Mutating an antibody Fv against the RRM domain of Binding partner of ACD11 1

The target is the RRM domain of Arabidopsis thaliana Binding partner of ACD11 1: RSVKVGNLSSGATEHDIKEFFSFSGEVESIDIQSNEHSAYVTFKETQGAETAVLLSGASIADQSVIIELAPN

The starting Fv, with VH and VL each numbered sequentially: VH: EVQLVQSGAEVKKPGESLKISCKGSGYDFTSYALGWVRQMPGKGLEWMGYILLKFKLIRYSEKFKVQVTISADKSISTAYLQWSSLKASDTAMYYCARLLIVPDVLQLLDVWGQGTLVTVSS VL: DIVMTQTPLSLSVTPGQPASISCRSSQSLLGYDGNNNLHWYLQKPGQSPQLLIYEVSNRYSGVPDRFSGSGSGTDFTLKISRVEAEDVGVYYCMQALGLTLTFGQGTKVEIK

Backbone model:
């Protein structure tokens, strides 16, 4: 039910991430790893994570990100 | 009513450029992916790729990645498929289709355009 | 890329008789949510493709109940219980699991 968001802009806020991923499904939690330029996003439903992976390459805060499934 | 209306048939020579269009109406054009499908004469359907403006996402299938350019103009709800230099092997019917990317039914082509026939011959 | 293989590629059916089309994928189409990401489309002569069945077995709006789909993993089947003249065309399966979609080669259904 989780994805890892790589190549995340240092300017991306929790609000930016939550708004972006609301398309995929209801977001349960966001864990930003600022020193790694990444975040972990956990959805309430598994299909939220599956939909989110399909958006890999999309932009958050004007920077293209890599979205991949992550262990929960 | 959701509709996709494509530009008219084209007859071109090898080496010429071409840009064909697909205009969407009846829905929020930027919030849904708009994809392209090629059908060569007498052949099956081939997925080419899509554009999803809301996420600034353009995705190509590997076969078409360097052969075509997918773009859009949101101000007129129109997507484009273009070639810089046509080949005879580009002769085909080209369909646009709306790609639903939704949690319950991942990646579904629910609305199709009428097709644009492109003929490339000397 | 996930390869989709349809059999047969061509089918001649007496009106009112059943038809069956097989679709096989090179890898499992089962998603994390337990759904198989396999859809069926019909292209009638001279027309654009149209959605017929989504996620293996769900008929799209307006699709007659003589159409049914089944299967899981890598093997899927579309059945027409009684073929009618309006069912003529080319049937395509499509995998929707990967970042790149792929269609089967198509199965042409004709009335004999």
């Amino acid at each position: 039910r989780s994805v890892k968001v790589g190549n995340l802009s240092s300017g991306a806020t929790e609000h930016d991430i939550k708004e972006f991923f609301s398309f995929s499904g209801e977001v349960e939690s966001i864990d930003i790893q600022s020193n790694e330029h990444s975040a972990y996003v956990t959805f309430k439903e598994t299909q939220g994570a599956e939909t989110a992976v399909l958006l890999s390459g999309a932009s958050i805060a004007d920077q293209s990100v890599i979205i991949e499934l992550a262990p929960n | 009513e959701v509709q996709l209306v494509q530009s008219g048939a084209e007859v071109k020579k090898p080496g010429e450029s071409l840009k064909i269009s697909c205009k969407g109406s009846g829905y929020d054009f930027t919030s849904y992916a708009l994809g392209w499908v090629r059908q060569m004469p007498g052949k099956g359907l081939e997925w080419m790729g899509y554009i999803l403006l809301k996420f600034k996402l353009i995705r190509y299938s590997e076969k078409f990645k360097v052969q075509v350019t997918i773009s859009a103009d949101k101000s007129i709800s129109t997507a484009y498929l273009q070639w810089s230099s046509l080949k005879a092997s580009d002769t085909a019917m080209y369909y646009c289709a709306r790609l639903l990317i939704v949690p319950d039914v991942l990646q579904l082509l629910d609305v199709w355009g009428q097709g644009t026939l492109v003929t490339v011959s000397s | 890329d996930i390869v989709m293989t349809q059999t047969p590629l061509s089918l001649s059916v007496t009106p009112g008789q059943p038809a069956s089309i097989s679709c096989r994928s090179s890898q499992s189409l089962l998603g994390y949510d337990g759904n198989n990401n396999l859809h069926w489309y019909l292209q009638k002569p001279g027309q654009s493709p149209q959605l017929l069945i989504y996620e293996v077995s769900n008929r799209y709006s307006g699709v007659p109940d003589r159409f049914s789909g089944s299967g899981s993993g890598t093997d899927f089947t579309l059945k027409i219980s009684r073929v009618e003249a309006e069912d003529v065309g080319v049937y395509y399966c499509m995998q929707a699991l990967g970042l790149t979609l792929t269609f089967g080669q198509g199965t042409k259904v004709e009335i004999k």

All structures and outcomes here are computed predictions, not experimental measurements.

1. VH Q107G removes a CDR-H3 side chain that rests on target L54. With this mutation, binding is predicted to go down, so the starting Fv remains the working design. The mutant cannot be placed reliably, but glycine presumably leaves L54 less covered.

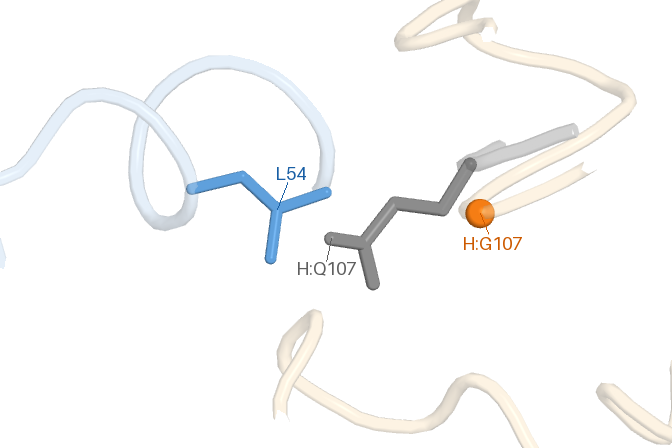
VH Q107G beside target L54, with the old side chain gray, the new residue orange and the target blue. The close-ups each come from a single predicted structure, whose polar contacts are dashed; the text goes by what most predictions agree on, which may be fewer bonds.

2. VH L57G strips a CDR-H2 leucine lying against target L55, G57 and A58. Following this mutation, predicted binding is reduced. No dependable pose emerges, and lost nonpolar contact is a plausible cause.

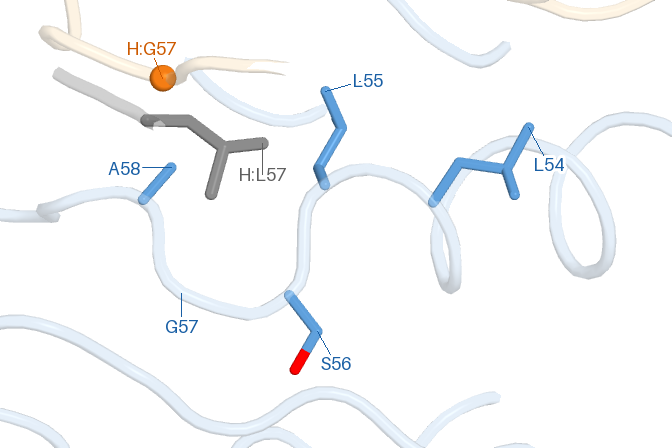
VH L57G with target L54 through A58.

3. VH R59D reverses the charge of a CDR-H2 residue that hydrogen-bonds to the backbone of target L54 and S56. Set against the working design, its predicted binding is far inferior. Its contacts are uncertain, but a carboxylate may be repelled by the backbone carbonyls there.

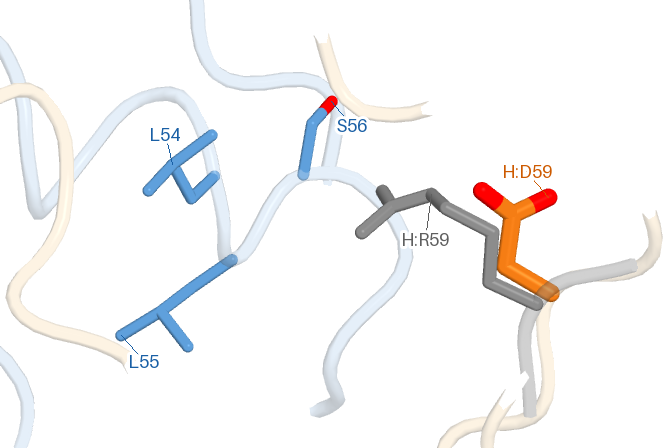
VH R59D overlaid on the earlier pose, with target L54, L55 and S56.

4. VH Q107L puts leucine in place of the glutamine on target L54. The predicted effect is weaker binding. There is no reliable pose to explain why, though hydrophobicity alone seems not to replace glutamine's shape or polar tip.

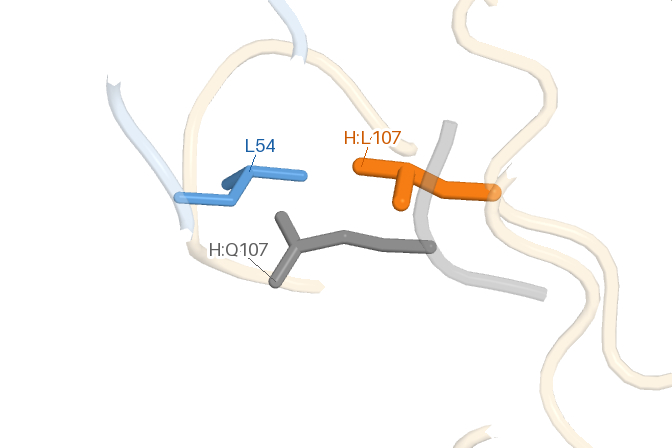
VH Q107L beside target L54.

5. This mutant combines VH F55V, VH P103H and VL Y32V. VH F55 nestles among target F20, F23, L55 and A58, VH P103 meets target Q47, and VL Y32 lies against target T46, E50 and L69. Given these mutations, the Fv is expected to bind far worse. Its placement is unresolved. Valine may underfill the hydrophobic patch, but any of the three could contribute.

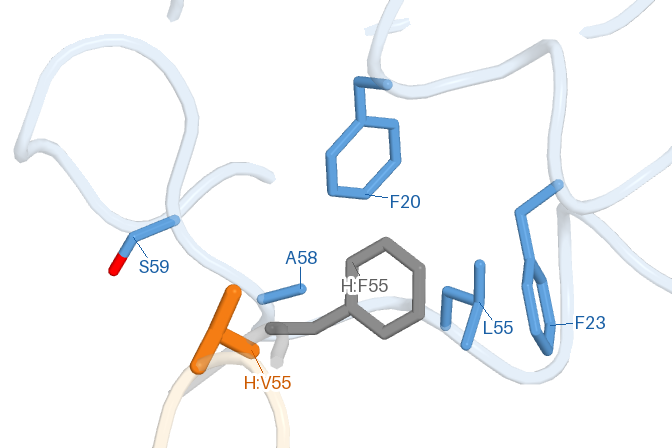
VH F55V overlaid on the earlier pose, with target F20, F23, L55, A58 and S59.

6. VH P103L comes with VL Y32F, D33L and L99E. The proline and aspartate contact target Q47, the tyrosine T46, E50 and L69, and the leucine L54. Relative to the working design, the modelled interaction is much weaker. No trustworthy pose is available to separate the four effects.

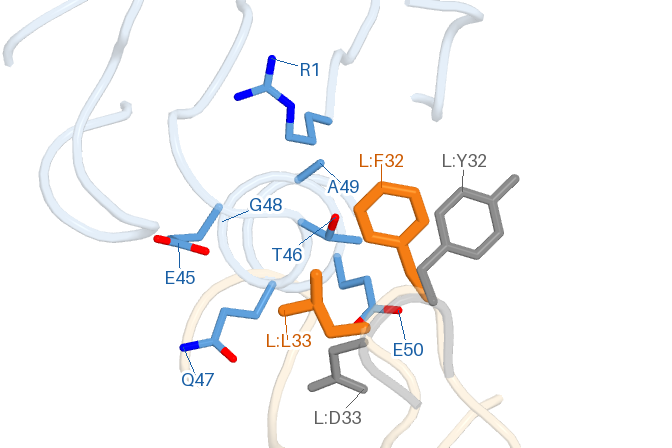
VL Y32F and D33L overlaid on the earlier pose, near target T46, Q47 and E50.

7. VH F55W and R59F join VL Y32F and L99W. The old residues meet, respectively, the target's F20/F23 patch, its L54 and S56 backbone, its T46/E50 surface and L54. If these are applied, binding is expected to go down. The new contacts are unclear, although the bulky tryptophans might crowd the interface.

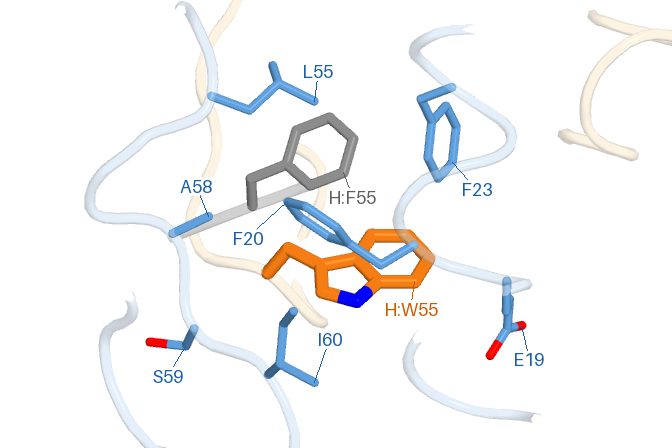
VH F55W with target F20, F23, L55, A58 and S59.

8. VH V102G accompanies VL Y32S and L97F. The valine grazes target T51 and the leucine L54, while the tyrosine covers T46, E50 and L69. Following these mutations, predicted binding is enhanced, and this becomes the working design. The VH G102 backbone hydrogen-bonds to target T51, and VL S32 bonds to target T46 and E50 while keeping its backbone bond to E50. VL F97 only grazes target L54. Nearby, VH I101 reaches target F23, VH P103 gains a backbone bond to target Q47, and VL D33 no longer sits close to the like-charged target E50. Smaller residues may let both loops settle against the helix, though no mutation is tested alone.

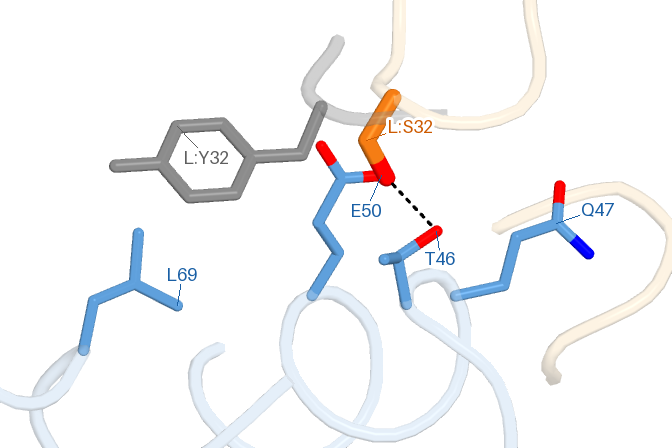
VL Y32S with target T46, Q47, E50 and L69.

9. VH L57Y is combined with VL D33Y and N35Q. The leucine lies on target L55, G57 and A58, the aspartate touches Q47, and the asparagine has no stable contact. Against the working design, this mutant's computed binding is far inferior. It has no clear pose. Tyrosine at VH 57 may be too large to lie against the target strand, but that is not isolated.

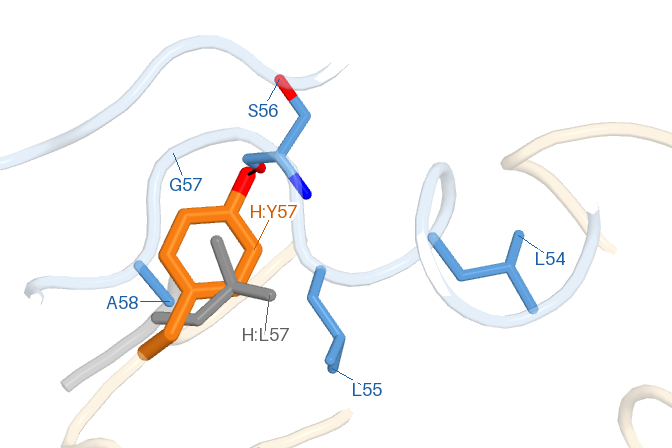
VH L57Y with target L54 through A58.

10. VH S31D comes with VL D33Y, F97L and L99K. The serine brushes target F23, the aspartate meets Q47, and the leucine rests on L54, which the phenylalanine skims. The expected effect is binding that is neither stronger nor weaker, so the working design stays. VH D31 and VL Y33 keep the same partners, VL L97 and K99 make only glancing contacts around target L54, and VH I101 loses target F23 and L54. These positions seem tolerant, unless gains and losses cancel.

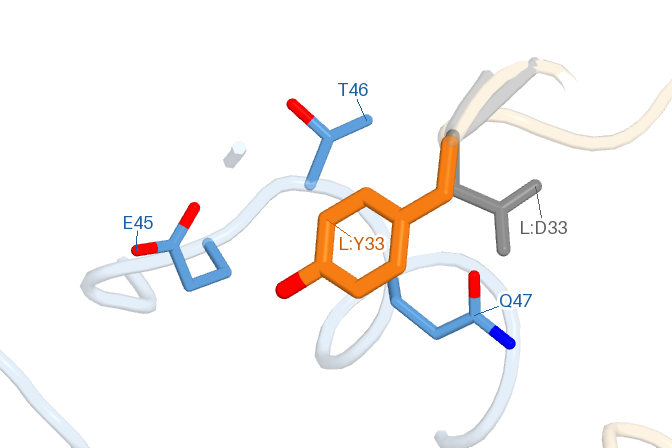
VL D33Y with target E45, T46 and Q47.

11. VH R59L and Q107Y join VL F97Y and L99H. All four old residues border target L54: arginine bonds to its backbone, glutamine and leucine press against it, and phenylalanine skims it. With this set, the Fv is predicted to bind far worse. No reliable complex results, perhaps because so much of the pocket around L54 changes at once.

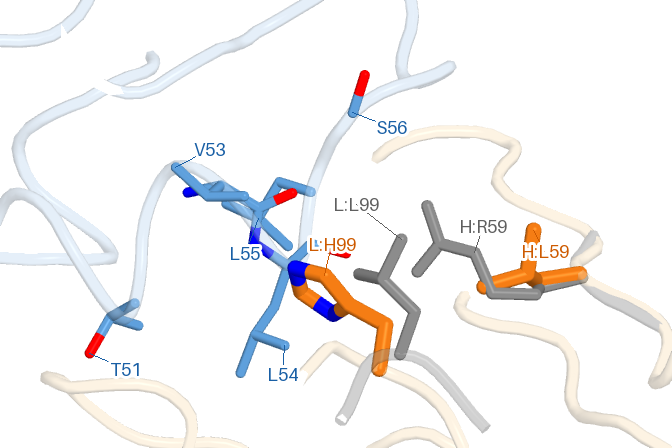
VL L99H and VH R59L overlaid on the earlier pose, with target T51 and V53 through S56.

12. VH R59M, P103A and Q107R replace residues contacting the target's L54 and S56 backbone, S24 and Q47, and L54, respectively. Relative to the working design, they make the predicted interaction weaker. The Fv sits differently, with VH M59 and A103 lacking stable contacts and VH R107 bonding to the backbone of target F23. That bond apparently does not make up for the lost arrangement.

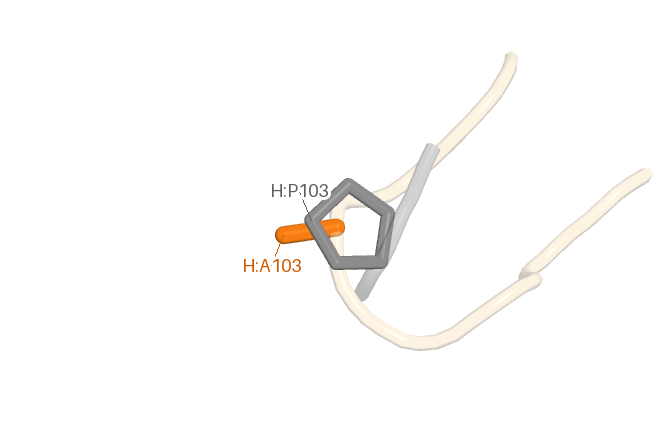
VH P103A with the old binder overlaid on the new pose and no target residue near enough to draw.

13. VH R59S and P103Y come with VL D33T. The arginine bonds to target L54 and S56, the proline meets S24 and Q47, and the aspartate also touches Q47. If these are applied, predicted binding goes down sharply. The pose is uncertain, but one possibility is that tyrosine fits poorly where proline shapes CDR-H3.

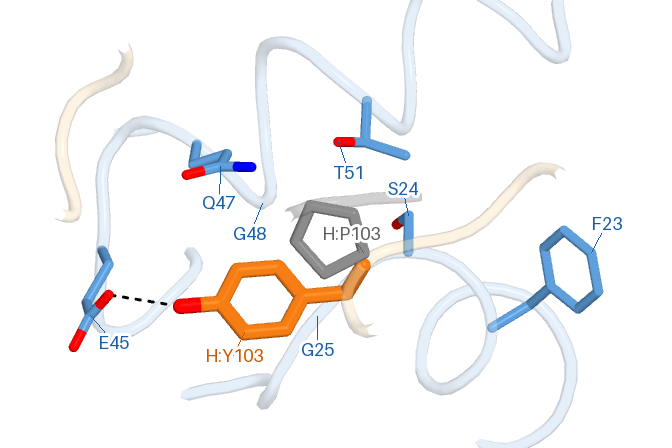
VH P103Y with target F23, S24, Q47 and T51.

14. VH D104N and L106H join VL S32Q and D33Y. VH D104 grazes target Q47, VH L106 covers target E50, T51 and L54, VL S32 bonds to target T46 and E50, and VL D33 meets target Q47. Following these mutations, modelled binding is essentially unaltered, and they are not kept. VH N104 has no lasting contact, VH H106 retains target E50 and L54, and VL Q32 keeps only the backbone bond to target E50. VH P103 loses its bond to target Q47. VL Y33 spans target Q47 and E50, which may offset the losses.

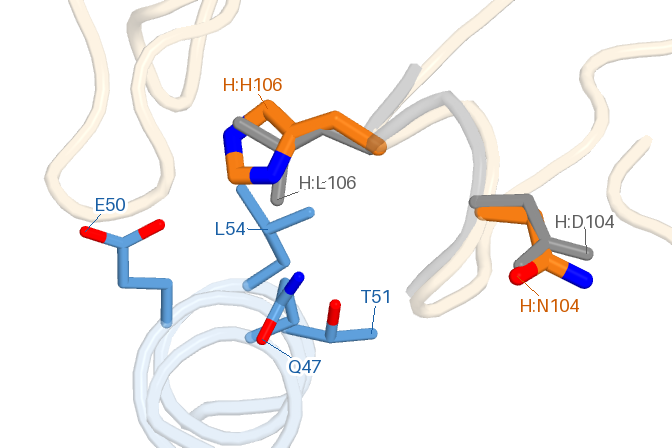
VH L106H and D104N with target Q47, E50, T51 and L54.

15. VH L52F enlarges a CDR-H2 residue that scarcely reaches target L55. Set against the working design, its predicted binding is superior, and it is carried forward. VH F52 lies against target F23 and L55, while VH I101 gives up target F23. The ring probably fills hydrophobic space that leucine leaves open.

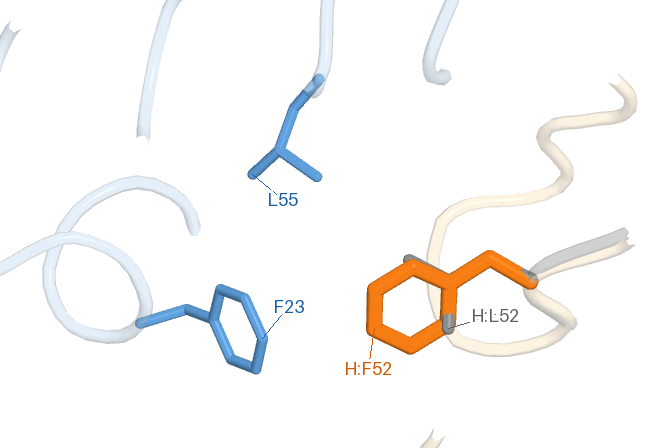
VH L52F with target F23 and L55.

16. VH F52G, I101V and Q107G come with VL G31D. The phenylalanine covers target F23 and L55, the isoleucine and glutamine contact L54, and the glycine brushes E50. The predicted effect is much weaker binding. No pose is dependable, but trimming three contact residues plausibly hollows out the interface, and VH Q107G is already unfavorable alone in mutant 1.

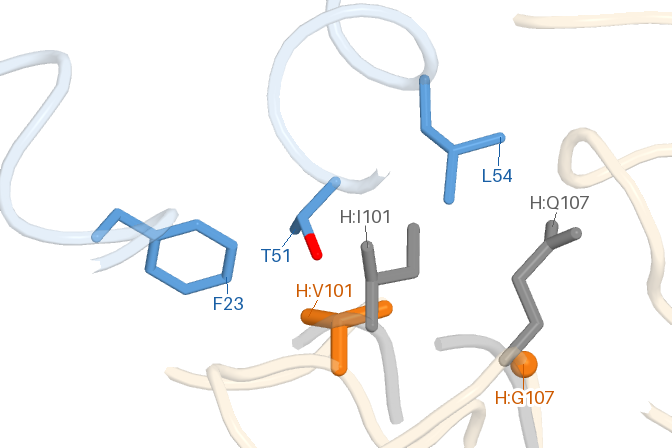
VH I101V and Q107G overlaid on the earlier pose, with target F23, T51 and L54.

17. VH R59S accompanies VL S32G, F97L and L99K. The arginine bonds to the backbone of target L54 and S56, and the serine to T46 and E50. The leucine rests on target L54, while the phenylalanine now has no stable contact. Given these mutations, the Fv is predicted to bind better, and this becomes the working design. The VL G32 backbone bonds to target Q47 and E50, and VH Y50 regains a bond to the target L54 backbone seen in the starting Fv. VH S59 and VL L97 make no lasting contact, and VL K99 only skims target L54 and S56. The added backbone bonds may outweigh the lost side-chain contacts, but no single mutation can take the credit.

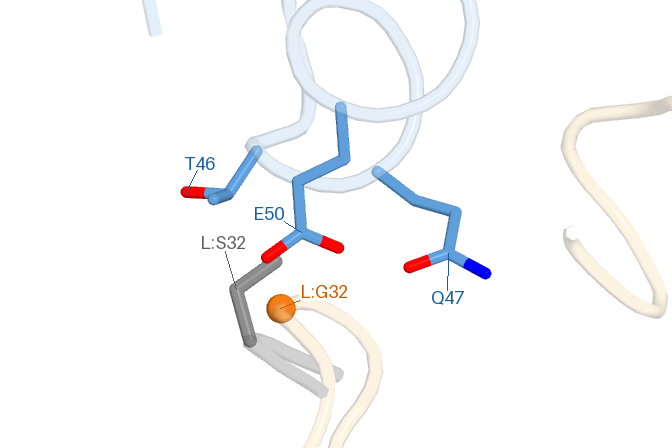
VL S32G with target T46, Q47 and E50.

Mutant 17 is the best design overall, predicted to bind far better than the starting Fv. It differs from the start by VH L52F, R59S and V102G and VL Y32G and L99K: VH: EVQLVQSGAEVKKPGESLKISCKGSGYDFTSYALGWVRQMPGKGLEWMGYIFLKFKLISYSEKFKVQVTISADKSISTAYLQWSSLKASDTAMYYCARLLIGPDVLQLLDVWGQGTLVTVSS VL: DIVMTQTPLSLSVTPGQPASISCRSSQSLLGGDGNNNLHWYLQKPGQSPQLLIYEVSNRYSGVPDRFSGSGSGTDFTLKISRVEAEDVGVYYCMQALGKTLTFGQGTKVEIK

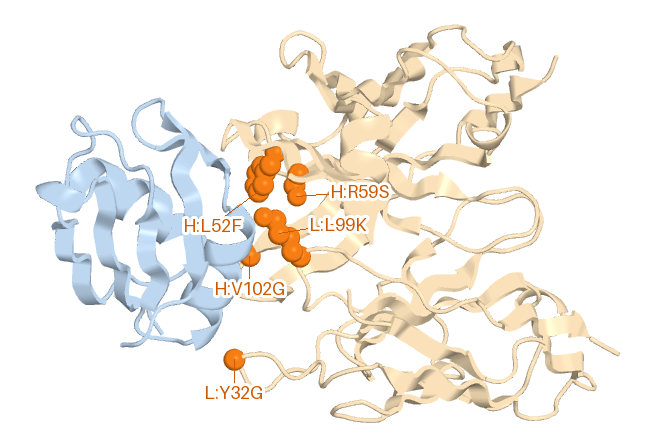
The final complex, with the target pale blue, the Fv pale orange and side chains that differ from the start as orange spheres.

The predictions favor hydrophobic cover for target F20, F23, L55 and A58, supplied by phenylalanines at VH 52 and 55 and leucine at VH 57. At the edge of that patch, VH F55 makes a backbone bond to target S59, and VH K56 forms a salt bridge with target D62. Target L54 is enclosed by VH I101, L106 and Q107, with VH Y50 bonding to its backbone. Along target Q47, E50 and T51, the favored designs use compact residues that hydrogen-bond through their backbones: glycine at VH 102, proline at VH 103, and glycine or serine at VL 32.

The predictions argue against glycine at VH 57, glycine or leucine at VH 107, and aspartate at VH 59, although that arginine can give way to serine in the final combination. Every mutant replacing VH F55 or P103 also fares worse, but always alongside other mutations, so the case for keeping those two is less direct.